# A nanobody against a bacterial DUF3303 domain-containing protein

The target is a bacterial DUF3303 domain-containing protein: MWYISVFDAKESASRSDLNRERAEWVRKNMDKTLKARCRTVKRYEVLGSSPQKIFLVIETDDPAALNLLSVHFGDIWNSVTHPVVDREIAAALEEDHSVIGG

The starting nanobody, numbered sequentially along the chain: EVQLQASGGGLVQAGGSLRLSCAASGSGFEVLLWAWYRQSPGKERELVAKSADDRTLYADSVKGRFTISNDAAKNTVDLQMNSLKPEDTAVYYCNAFVGDLDSPYGRNYDVWGQGTQVTVSS

Folding the sequences together gives this model.
């Protein structure tokens, strides 16, 4: 299943706080742990944003793996995770019509 | 610099077996995670199997038929493919997620091998 996680750095987070948590993530080798539990992990950082904003696109059958991110970064990042589906508008119309009976 | 060399592909009849191998060469790296991907004509590349430490992950379409294994001493990963079906026909790519031992910031990056063709005839 596919997920989009949105991370917004808290306005109170200092540059040193952000760098410390990034360095700790690297030191604990958490990218390896996350990639081992997910089929796909792609990270997109919004250019020129202050506070920083990050989108993660994740495919996994183990959605508890998403907690690796939120637990590690939760003191200085706000995060929201959305389960997502890739649907054409025509397919969505047909499928939703069949659910609600027209 | 790290290079991956894959081998072991070919033509096999349905129900047959193949073993793919991939070796990492170079210096200043360690392999953190191995993966096999495949791509059929007209389709996007898809994950087949991953291996990291004691954890493995398989695509549902290959569970019970394919086995990923690695040899840390040789820096190699294998994919044993049994009970092959025509729908397994694809170009297979090995992938390694590596740590740069010379990076003061602990950089990690993906390395890709050249594909190897597997063709399963009915």
């Amino acid at each position: 299943m596919w997920y989009i996680s949105v991370f917004d750095a808290k306005e109170s987070a200092s540059r040193s706080d952000l760098n410390r948590e990034r360095a700790e993530w690297v030191r604990k080798n958490m990218d390896k742990t996350l990639k081992a539990r997910c089929r796909t992990v792609k990270r997109y950082e919004v250019l020129g944003s202050s506070p920083q904003k990050i989108f993660l696109v994740i495919e996994t059958d183990d959605p508890a793996a998403l907690n690796l991110l939120s637990v590690h970064f939760g003191d200085i990042w706000n995060s929201v995770t959305h389960p997502v589906v890739d649907r054409e508008i025509a397919a969505a119309l047909e499928e939703d019509h069949s659910v609600i009976g027209g | 610099e790290v290079q991956l060399q894959a081998s072991g592909g070919g033509l096999v009849q349905a129900g047959g077996s193949l073993r793919l191998s991939c070796a990492a060469s170079g210096s200043g790296f360690e392999v953190l995670l191995w993966a096999w991907y495949r791509q059929s004509p007209g389709k996007e590349r898809e994950l087949v199997a991953k291996s990291a430490d004691d954890r493995t992950l398989y695509a549902d379409s290959v569970k019970g038929r394919f086995t990923i294994s690695n040899d840390a001493a040789k820096n190699t990963v294998d994919l044993q493919m049994n009970s092959l079906k025509p729908e397994d026909t694809a170009v297979y790519y090995c992938n390694a997620f590596v740590g740069d031992l010379d990076s003061p910031y602990g950089r990690n990056y993906d390395v890709w091998g050249q594909g190897t063709q597997v063709t399963v005839s009915s």

All structures and outcomes here are computed, and none has been measured in an experiment.

## CDR2 and the edge of CDR3

The first mutant is Tyr58Glu, in the nanobody's CDR2, where the tyrosine only grazes Arg39 on a target strand. The computed call is that binding goes down. Glutamate finds no lasting partner, despite the arginine nearby. The ring may help support the loop, though its faint contact explains little.

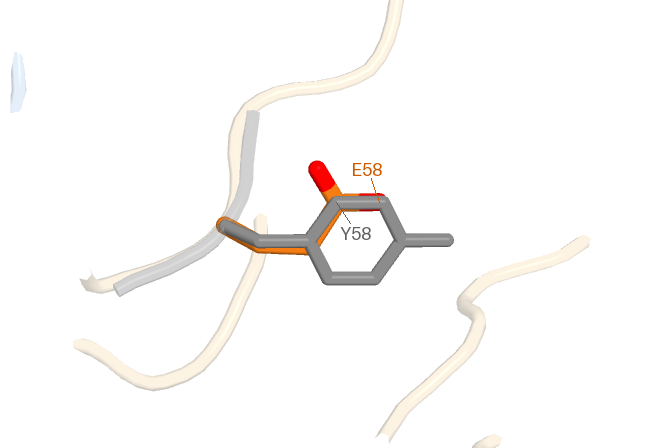
Tyr58Glu, with the old side chain gray and the new one orange; target residues, blue in these close-ups, are too distant to be drawn here. These views use one predicted model apiece and draw its polar contacts as dashes; the discussion ignores those that don't recur across predictions.

Next, Asp53Trp in CDR2 is paired with Phe97Asp in CDR3. Asp53 forms a salt bridge with the target's Lys32, while Phe97 rests against target Asp31, Lys32 and Lys35. Should both mutations be made, recognition is predicted to deteriorate sharply. No reliable bound arrangement emerges. Losing the salt bridge could be responsible, as could replacing a ring with an acid beside the target's Asp31.

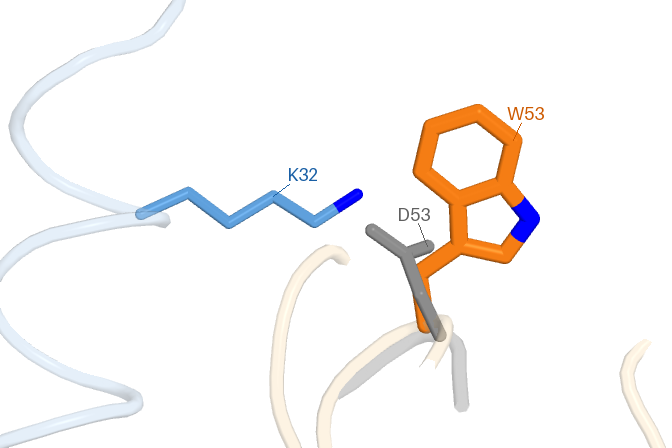
Asp53Trp overlaid on the earlier design's pose, with target Lys32.

Gly106Ala adds a methyl group to a CDR3 residue that brushes the target's Val26. My guess from the modelling is that it weakens binding. Alanine makes the same marginal contact, so the cost may lie in the loop itself, since glycine permits backbone shapes that other residues resist.

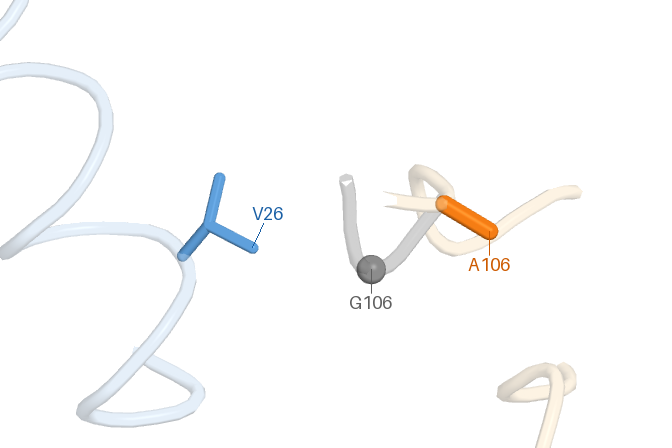
Gly106Ala beside target Val26.

Lys50Glu comes with Tyr105Trp. In CDR2, Lys50 hydrogen-bonds to the backbone of target Lys35 and Cys38, and in CDR3, Tyr105 just reaches target Val26. Relative to the working design, the pair is predicted to strongly disfavor complex formation. The model cannot place the nanobody with confidence. Lysine can donate hydrogen bonds to backbone carbonyls and glutamate cannot, which makes position 50 the likelier cause, although the tryptophan is not tested alone.

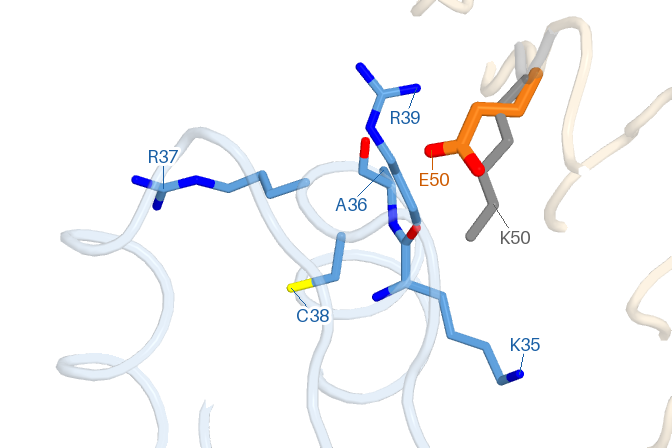
Lys50Glu overlaid on the earlier pose, with target residues Lys35 through Arg39.

Arg55Phe changes a CDR2 residue that lies against the target's Ala36 and Arg37, putting two positive charges close together. Once it is introduced, the nanobody is expected to be a weaker binder. Phenylalanine keeps both contacts and removes the like-charge pairing, so the contacts do not account for the drop. The starting sequence remains the working design.

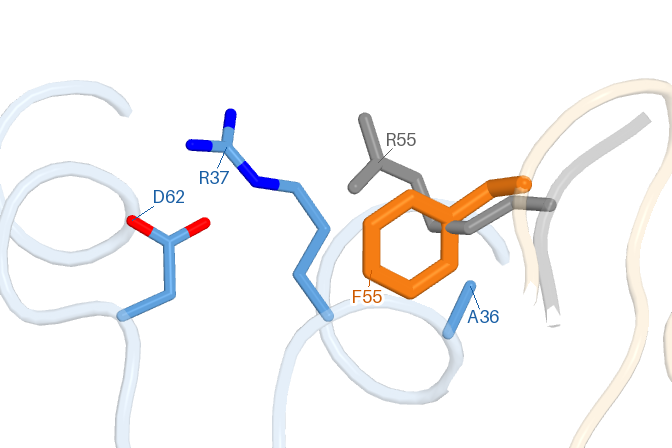
Arg55Phe with target Ala36, Arg37 and Asp62.

## CDR1 and the neighboring loops

Leu32Asn and Leu33Val alter adjacent CDR1 residues. The nanobody's Leu32 leans on the target's Lys32, and its Leu33 on target Lys35 and Ala36. With both in place, the mutant is predicted to outperform the working design, and it takes over that role. The new residues touch the same partners as the old. Smaller side chains may let the loop settle more comfortably, but neither mutation can be credited individually.

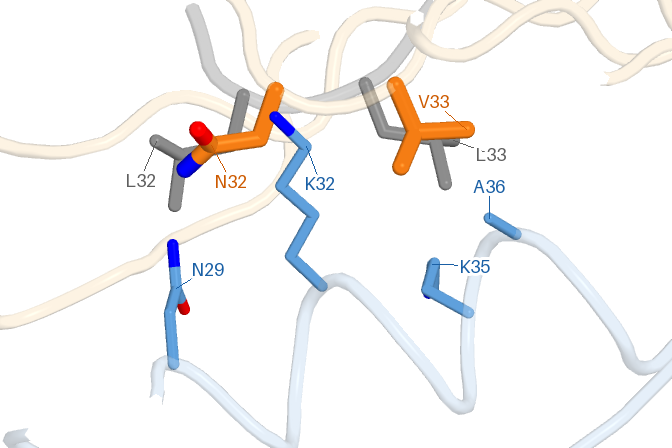
Leu32Asn and Leu33Val with target Asn29, Lys32, Lys35 and Ala36.

Ala59Trp is combined with Phe97Glu. Ala59, in CDR2, skims the target's Arg39, and Phe97 now sits against target Asp31 and Lys35. The predicted call is that binding is far down, and no convincing complex forms in the model. This is another acid at position 97, which suggests that the nearby target lysines do not make up for a lost ring. The bulky tryptophan could also contribute.

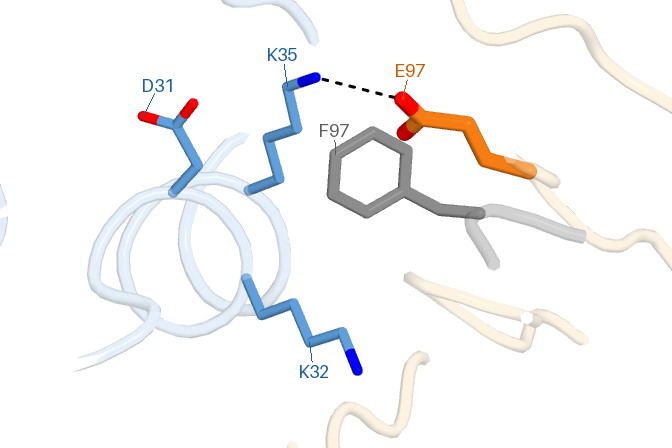
Phe97Glu with target Asp31, Lys32 and Lys35.

The next mutant carries Val33Lys and Asn108Pro. Val33 contacts the target's Lys35 and Ala36, while Asn108 in CDR3 hydrogen-bonds to target Asn29. Should these be made, modelled recognition deteriorates severely, leaving no dependable pose. Both are plausible causes: lysine brings a long, positive side chain up to the target's Lys35, and proline gives up a hydrogen-bonding side chain while constraining the loop.

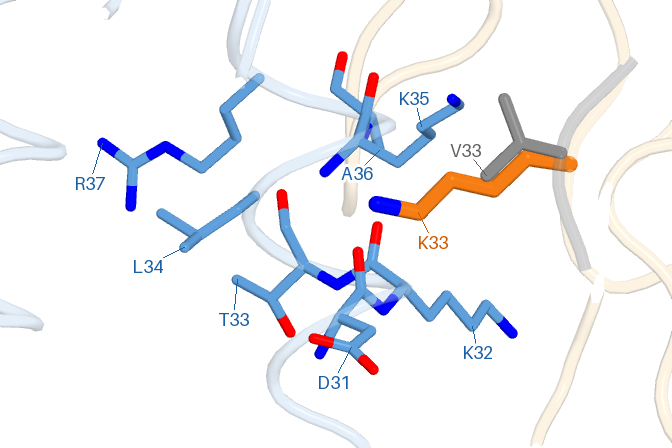
Val33Lys overlaid on the earlier pose, with target residues Asp31 through Arg37.

Asn32Trp places a large ring where the nanobody's asparagine meets the target's Lys32. My guess, going by the prediction, is that it weakens binding, so Asn32 stays. Tryptophan touches target Asn29 as well as Lys32, but the extra contact brings no benefit, perhaps because the ring is too bulky to sit comfortably.

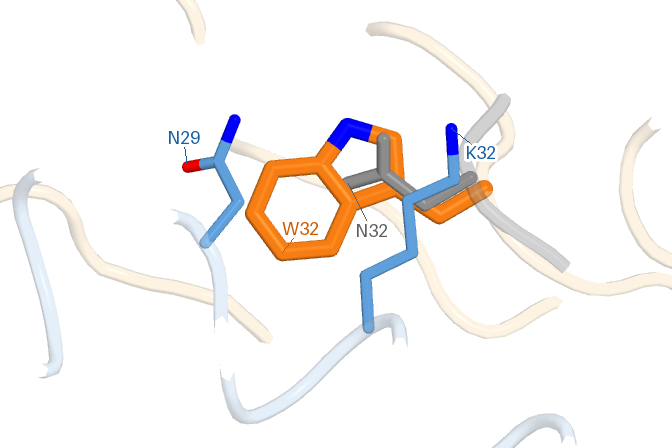
Asn32Trp with target Asn29 and Lys32.

## CDR3 against the helical surface

Phe97Trp and Asn108Arg change the ring that lies on target Asp31 and Lys35 and the amide that bonds to target Asn29. Relative to the working design, they seem in the model to favor complex formation, and both are carried forward.

Trp97 spans the target's Asp31, Lys32 and Lys35. Arg108 keeps the bond to Asn29 and adds one to the backbone of target Val26. Meanwhile, the nanobody's Val33 loses its contacts and its Asp110 loses a salt bridge to target Lys35. A broader ring and a longer hydrogen-bond donor apparently outweigh those losses, though their shares are unknown.

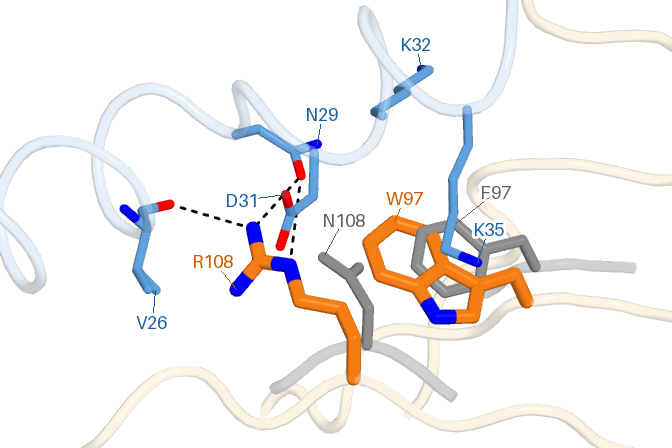
Phe97Trp and Asn108Arg with target Val26, Asn29, Asp31, Lys32 and Lys35.

Trp97Arg, on its own, replaces the ring covering target Asp31, Lys32 and Lys35. Once it is introduced, the nanobody becomes a much weaker binder by prediction, with no trustworthy docked structure. Arginine could in principle pair with Asp31, but it would also face two lysines. The site probably prefers a broad, uncharged surface that can lie along their hydrocarbon stems.

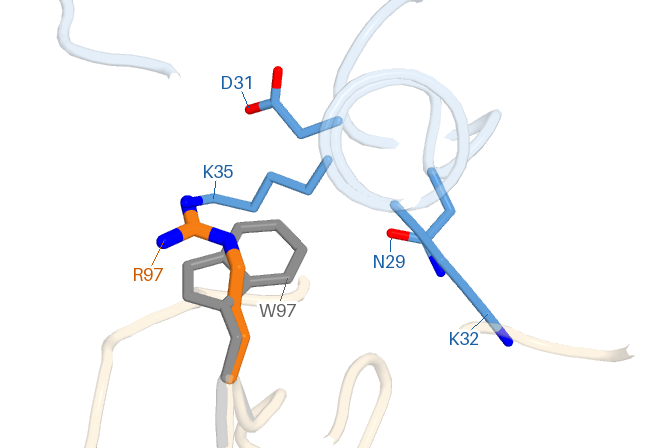
Trp97Arg overlaid on the earlier pose, with target Asn29, Asp31, Lys32 and Lys35.

## Positions 55 and 57, and the CDR3 aromatics

Arg55Tyr and Leu57Ile arrive together in CDR2. Arg55 still lies on the target's Ala36 and like-charged Arg37, and Leu57 on target Arg37 and Arg39. With these in place, the mutant is computed to outperform the working design and replaces it.

Tyr55 keeps arginine's contacts without its charge, and Ile57 adds the target's Cys38. Elsewhere, Val33 regains target Lys35 and Arg108 forms a salt bridge with target Asp31, while the nanobody's Asn32 loses a hydrogen bond to target Asn29. Since Arg55Phe fared worse earlier, charge removal alone is an unlikely explanation. A closer fit from the branched isoleucine may matter.

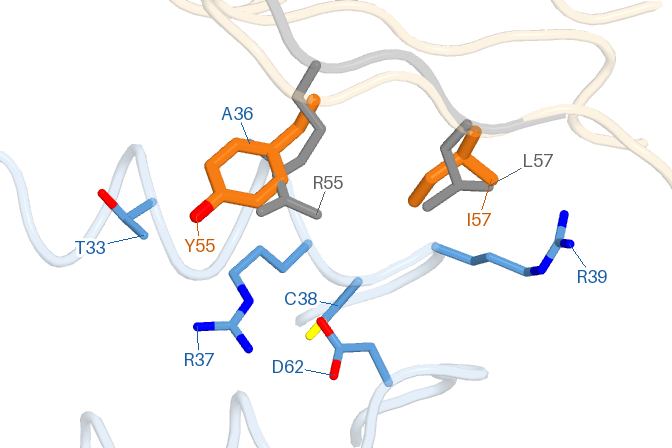
Arg55Tyr and Leu57Ile with target Thr33 and Ala36 through Arg39.

Tyr55Gln is tried alongside Trp97Arg, removing the rings that meet target Ala36 and Arg37 and target Asp31, Lys32 and Lys35, respectively. The computed call is that binding is steeply down. The complex is again poorly defined. Trp97Arg had this effect alone, so we learn little about glutamine except that it offers no rescue.

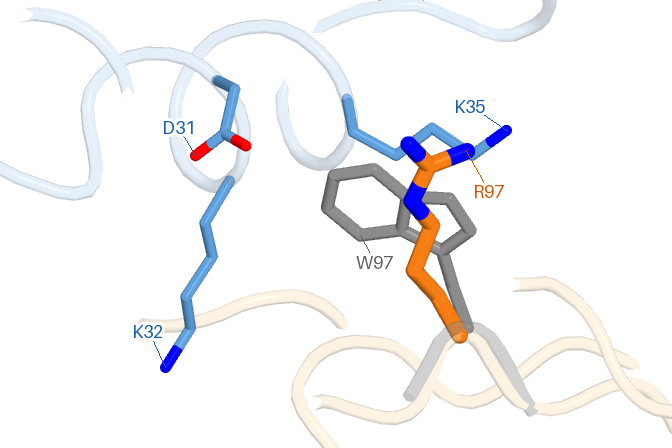
Trp97Arg overlaid on the earlier pose, with target Asp31, Lys32 and Lys35.

Trp97Ile and Tyr105Ile exchange two CDR3 aromatics for branched hydrocarbons. Trp97 covers target Asp31, Lys32 and Lys35, whereas Tyr105 hardly meets target Val26. Should both be made, recognition is expected to deteriorate greatly. No credible binding mode appears. Hydrophobicity alone may be insufficient at position 97, although the second mutation clouds that reading.

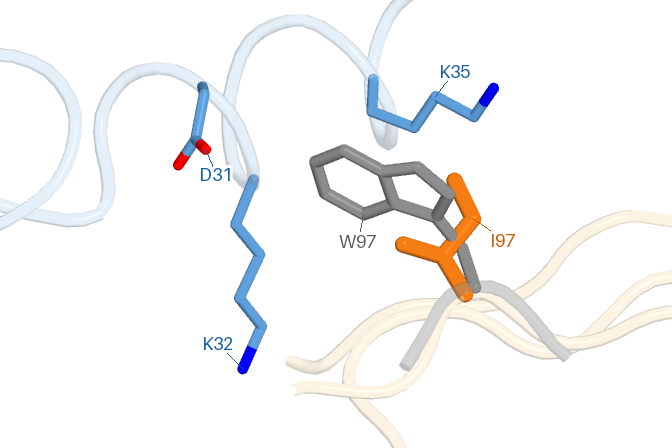
Trp97Ile overlaid on the earlier pose, with target Asp31, Lys32 and Lys35.

Tyr55Leu and Ile57Phe move the ring along CDR2. Tyr55 rests on target Ala36 and Arg37, and Ile57 runs along target Arg37, Cys38 and Arg39. My model-based guess is that the pair weakens binding, and neither is kept. Leu55 only brushes Ala36, and Phe57 retains just Arg39. The nanobody's Ala52 also loses target Ala36, and its Tyr58 loses a backbone hydrogen bond to target Arg39. The altered shapes seem to loosen the whole loop's fit.

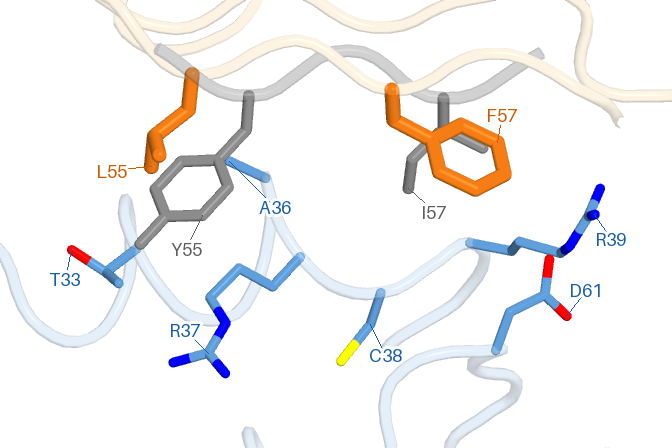
Tyr55Leu and Ile57Phe with target Thr33, Ala36 through Arg39, and Asp61.

## Around the target's Asn29, Lys32 and Thr33

Asn32Leu restores the original CDR1 residue where asparagine contacts the target's Lys32. Relative to the working design, it is predicted to favor complex formation, and it is adopted. Leucine touches the same lysine, while Tyr55 gains target Thr33 and Ala52 loses target Ala36. A medium-sized nonpolar group probably suits the lysine's stem. This hints that Leu33Val drove the earlier CDR1 gain, though the surroundings have since changed.

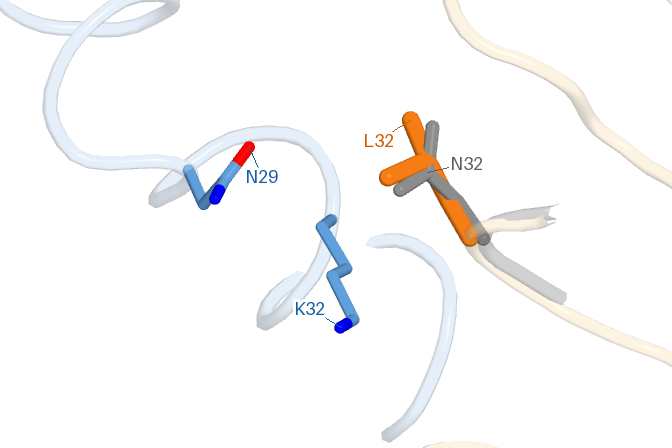
Asn32Leu with target Asn29 and Lys32.

Tyr55Phe removes the hydroxyl from a residue now touching target Thr33, Ala36 and Arg37. Once it is introduced, the nanobody is predicted to bind about as tightly as before, and tyrosine stays. Phenylalanine keeps Ala36 and Arg37 but loses Thr33, while Ala52 returns to target Ala36. The hydroxyl appears dispensable here, which points toward Leu57Ile as a contributor to the earlier CDR2 gain.

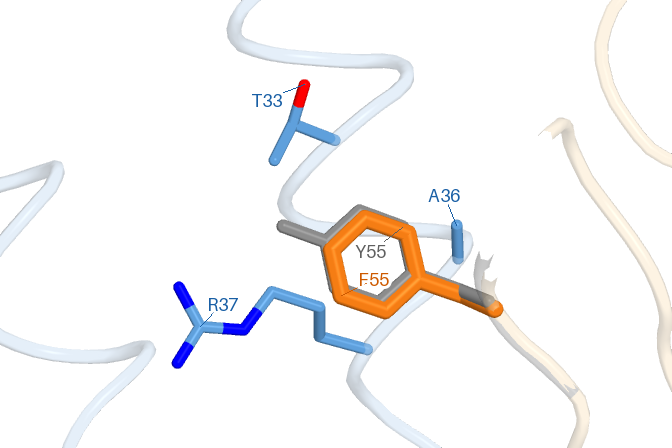
Tyr55Phe with target Thr33, Ala36 and Arg37.

Leu32Glu is paired with Gly106Ser. The leucine sits on the target's Lys32, and the glycine lightly touches target Val26. With both in place, the mutant is computed to underperform the working design by a wide margin.

Glu32 keeps the Lys32 contact and hydrogen-bonds to target Asn29, and Asp110 recovers its salt bridge to target Lys35. However, Ser106 has no stable contact, Tyr55 loses target Thr33, and Arg108 loses its bonds to target Val26 and Asp31. As with Gly106Ala, replacing glycine may disturb CDR3, but the glutamate could share responsibility.

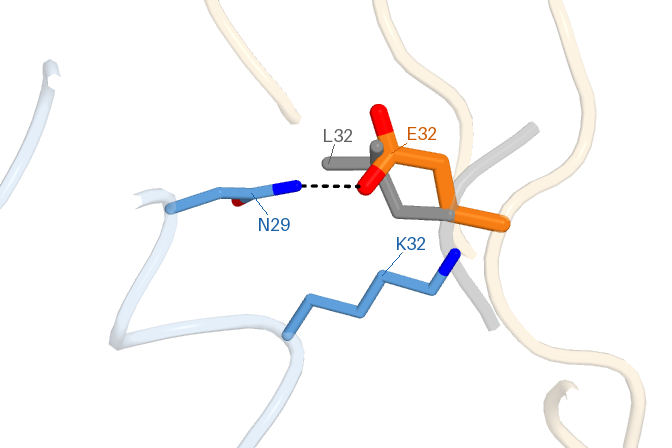
Leu32Glu with target Asn29 and Lys32.

Tyr105Met and Arg108Pro both fall in CDR3. Tyr105 grazes target Val26, while Arg108 hydrogen-bonds to that residue's backbone and to target Asn29, and forms a salt bridge with target Asp31. The predicted call is that binding is far down. The model finds no secure placement. Proline can supply none of arginine's polar bonds and is the likelier cause, though it is not isolated.

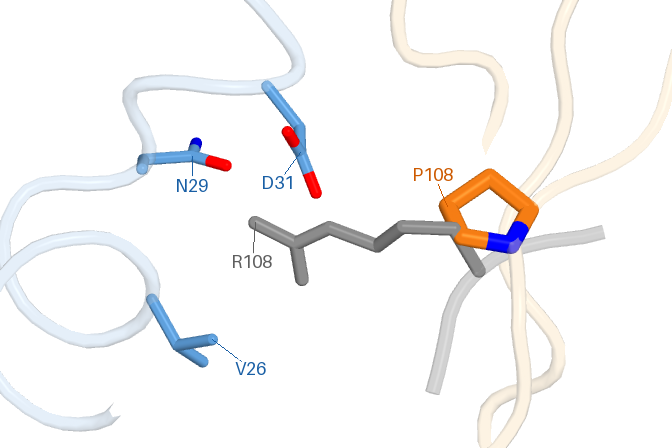
Arg108Pro with target Val26, Asn29 and Asp31.

## What this target wants

The best design overall carries Leu33Val, Arg55Tyr, Leu57Ile, Phe97Trp and Asn108Arg. It is predicted to bind far better than the start, with a confidently modelled interface.

Its sequence is: EVQLQASGGGLVQAGGSLRLSCAASGSGFEVLVWAWYRQSPGKERELVAKSADDYTIYADSVKGRFTISNDAAKNTVDLQMNSLKPEDTAVYYCNAWVGDLDSPYGRRYDVWGQGTQVTVSS

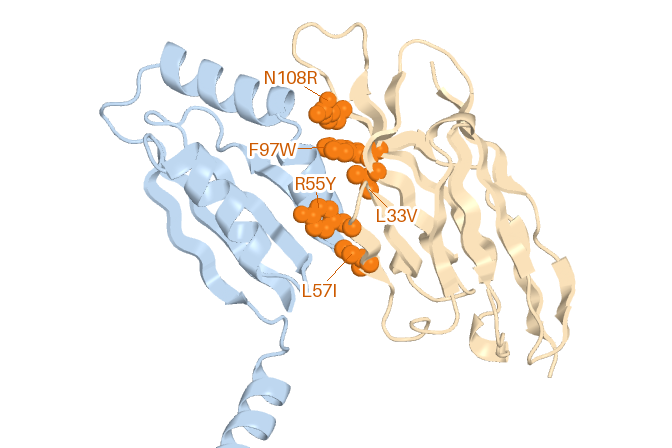
The final complex, with the target pale blue, the nanobody pale orange and side chains that differ from the start as orange spheres.

The predictions favor a broad aromatic at nanobody position 97, lying across the target's Asp31, Lys32 and Lys35. Beside it, they favor a long, positive hydrogen-bond donor at 108 that reaches target Val26, Asn29 and Asp31. In CDR1, modest nonpolar side chains suit the target's lysines, with leucine at 32 and valine at 33.

In CDR2, the favored combination is tyrosine or phenylalanine at 55, over target Ala36 and Arg37, with isoleucine at 57 along target Arg37 through Arg39. Lys50 and Tyr58 hold hydrogen bonds involving the backbone, and Asp53 pairs with the target's Lys32. All three look worth preserving, although only Tyr58 is changed alone.

The predictions argue against charge or loss of the ring at 97, tryptophan at 32 and replacement of Gly106. Proline at 108 and lysine at 33 are also suspect, on evidence from paired mutations. Although this target surface is rich in lysine and arginine, every mutant that adds an acid fares worse in the model. The surface seems better served by side chains that fit along those residues' stems and by well-placed hydrogen bonds.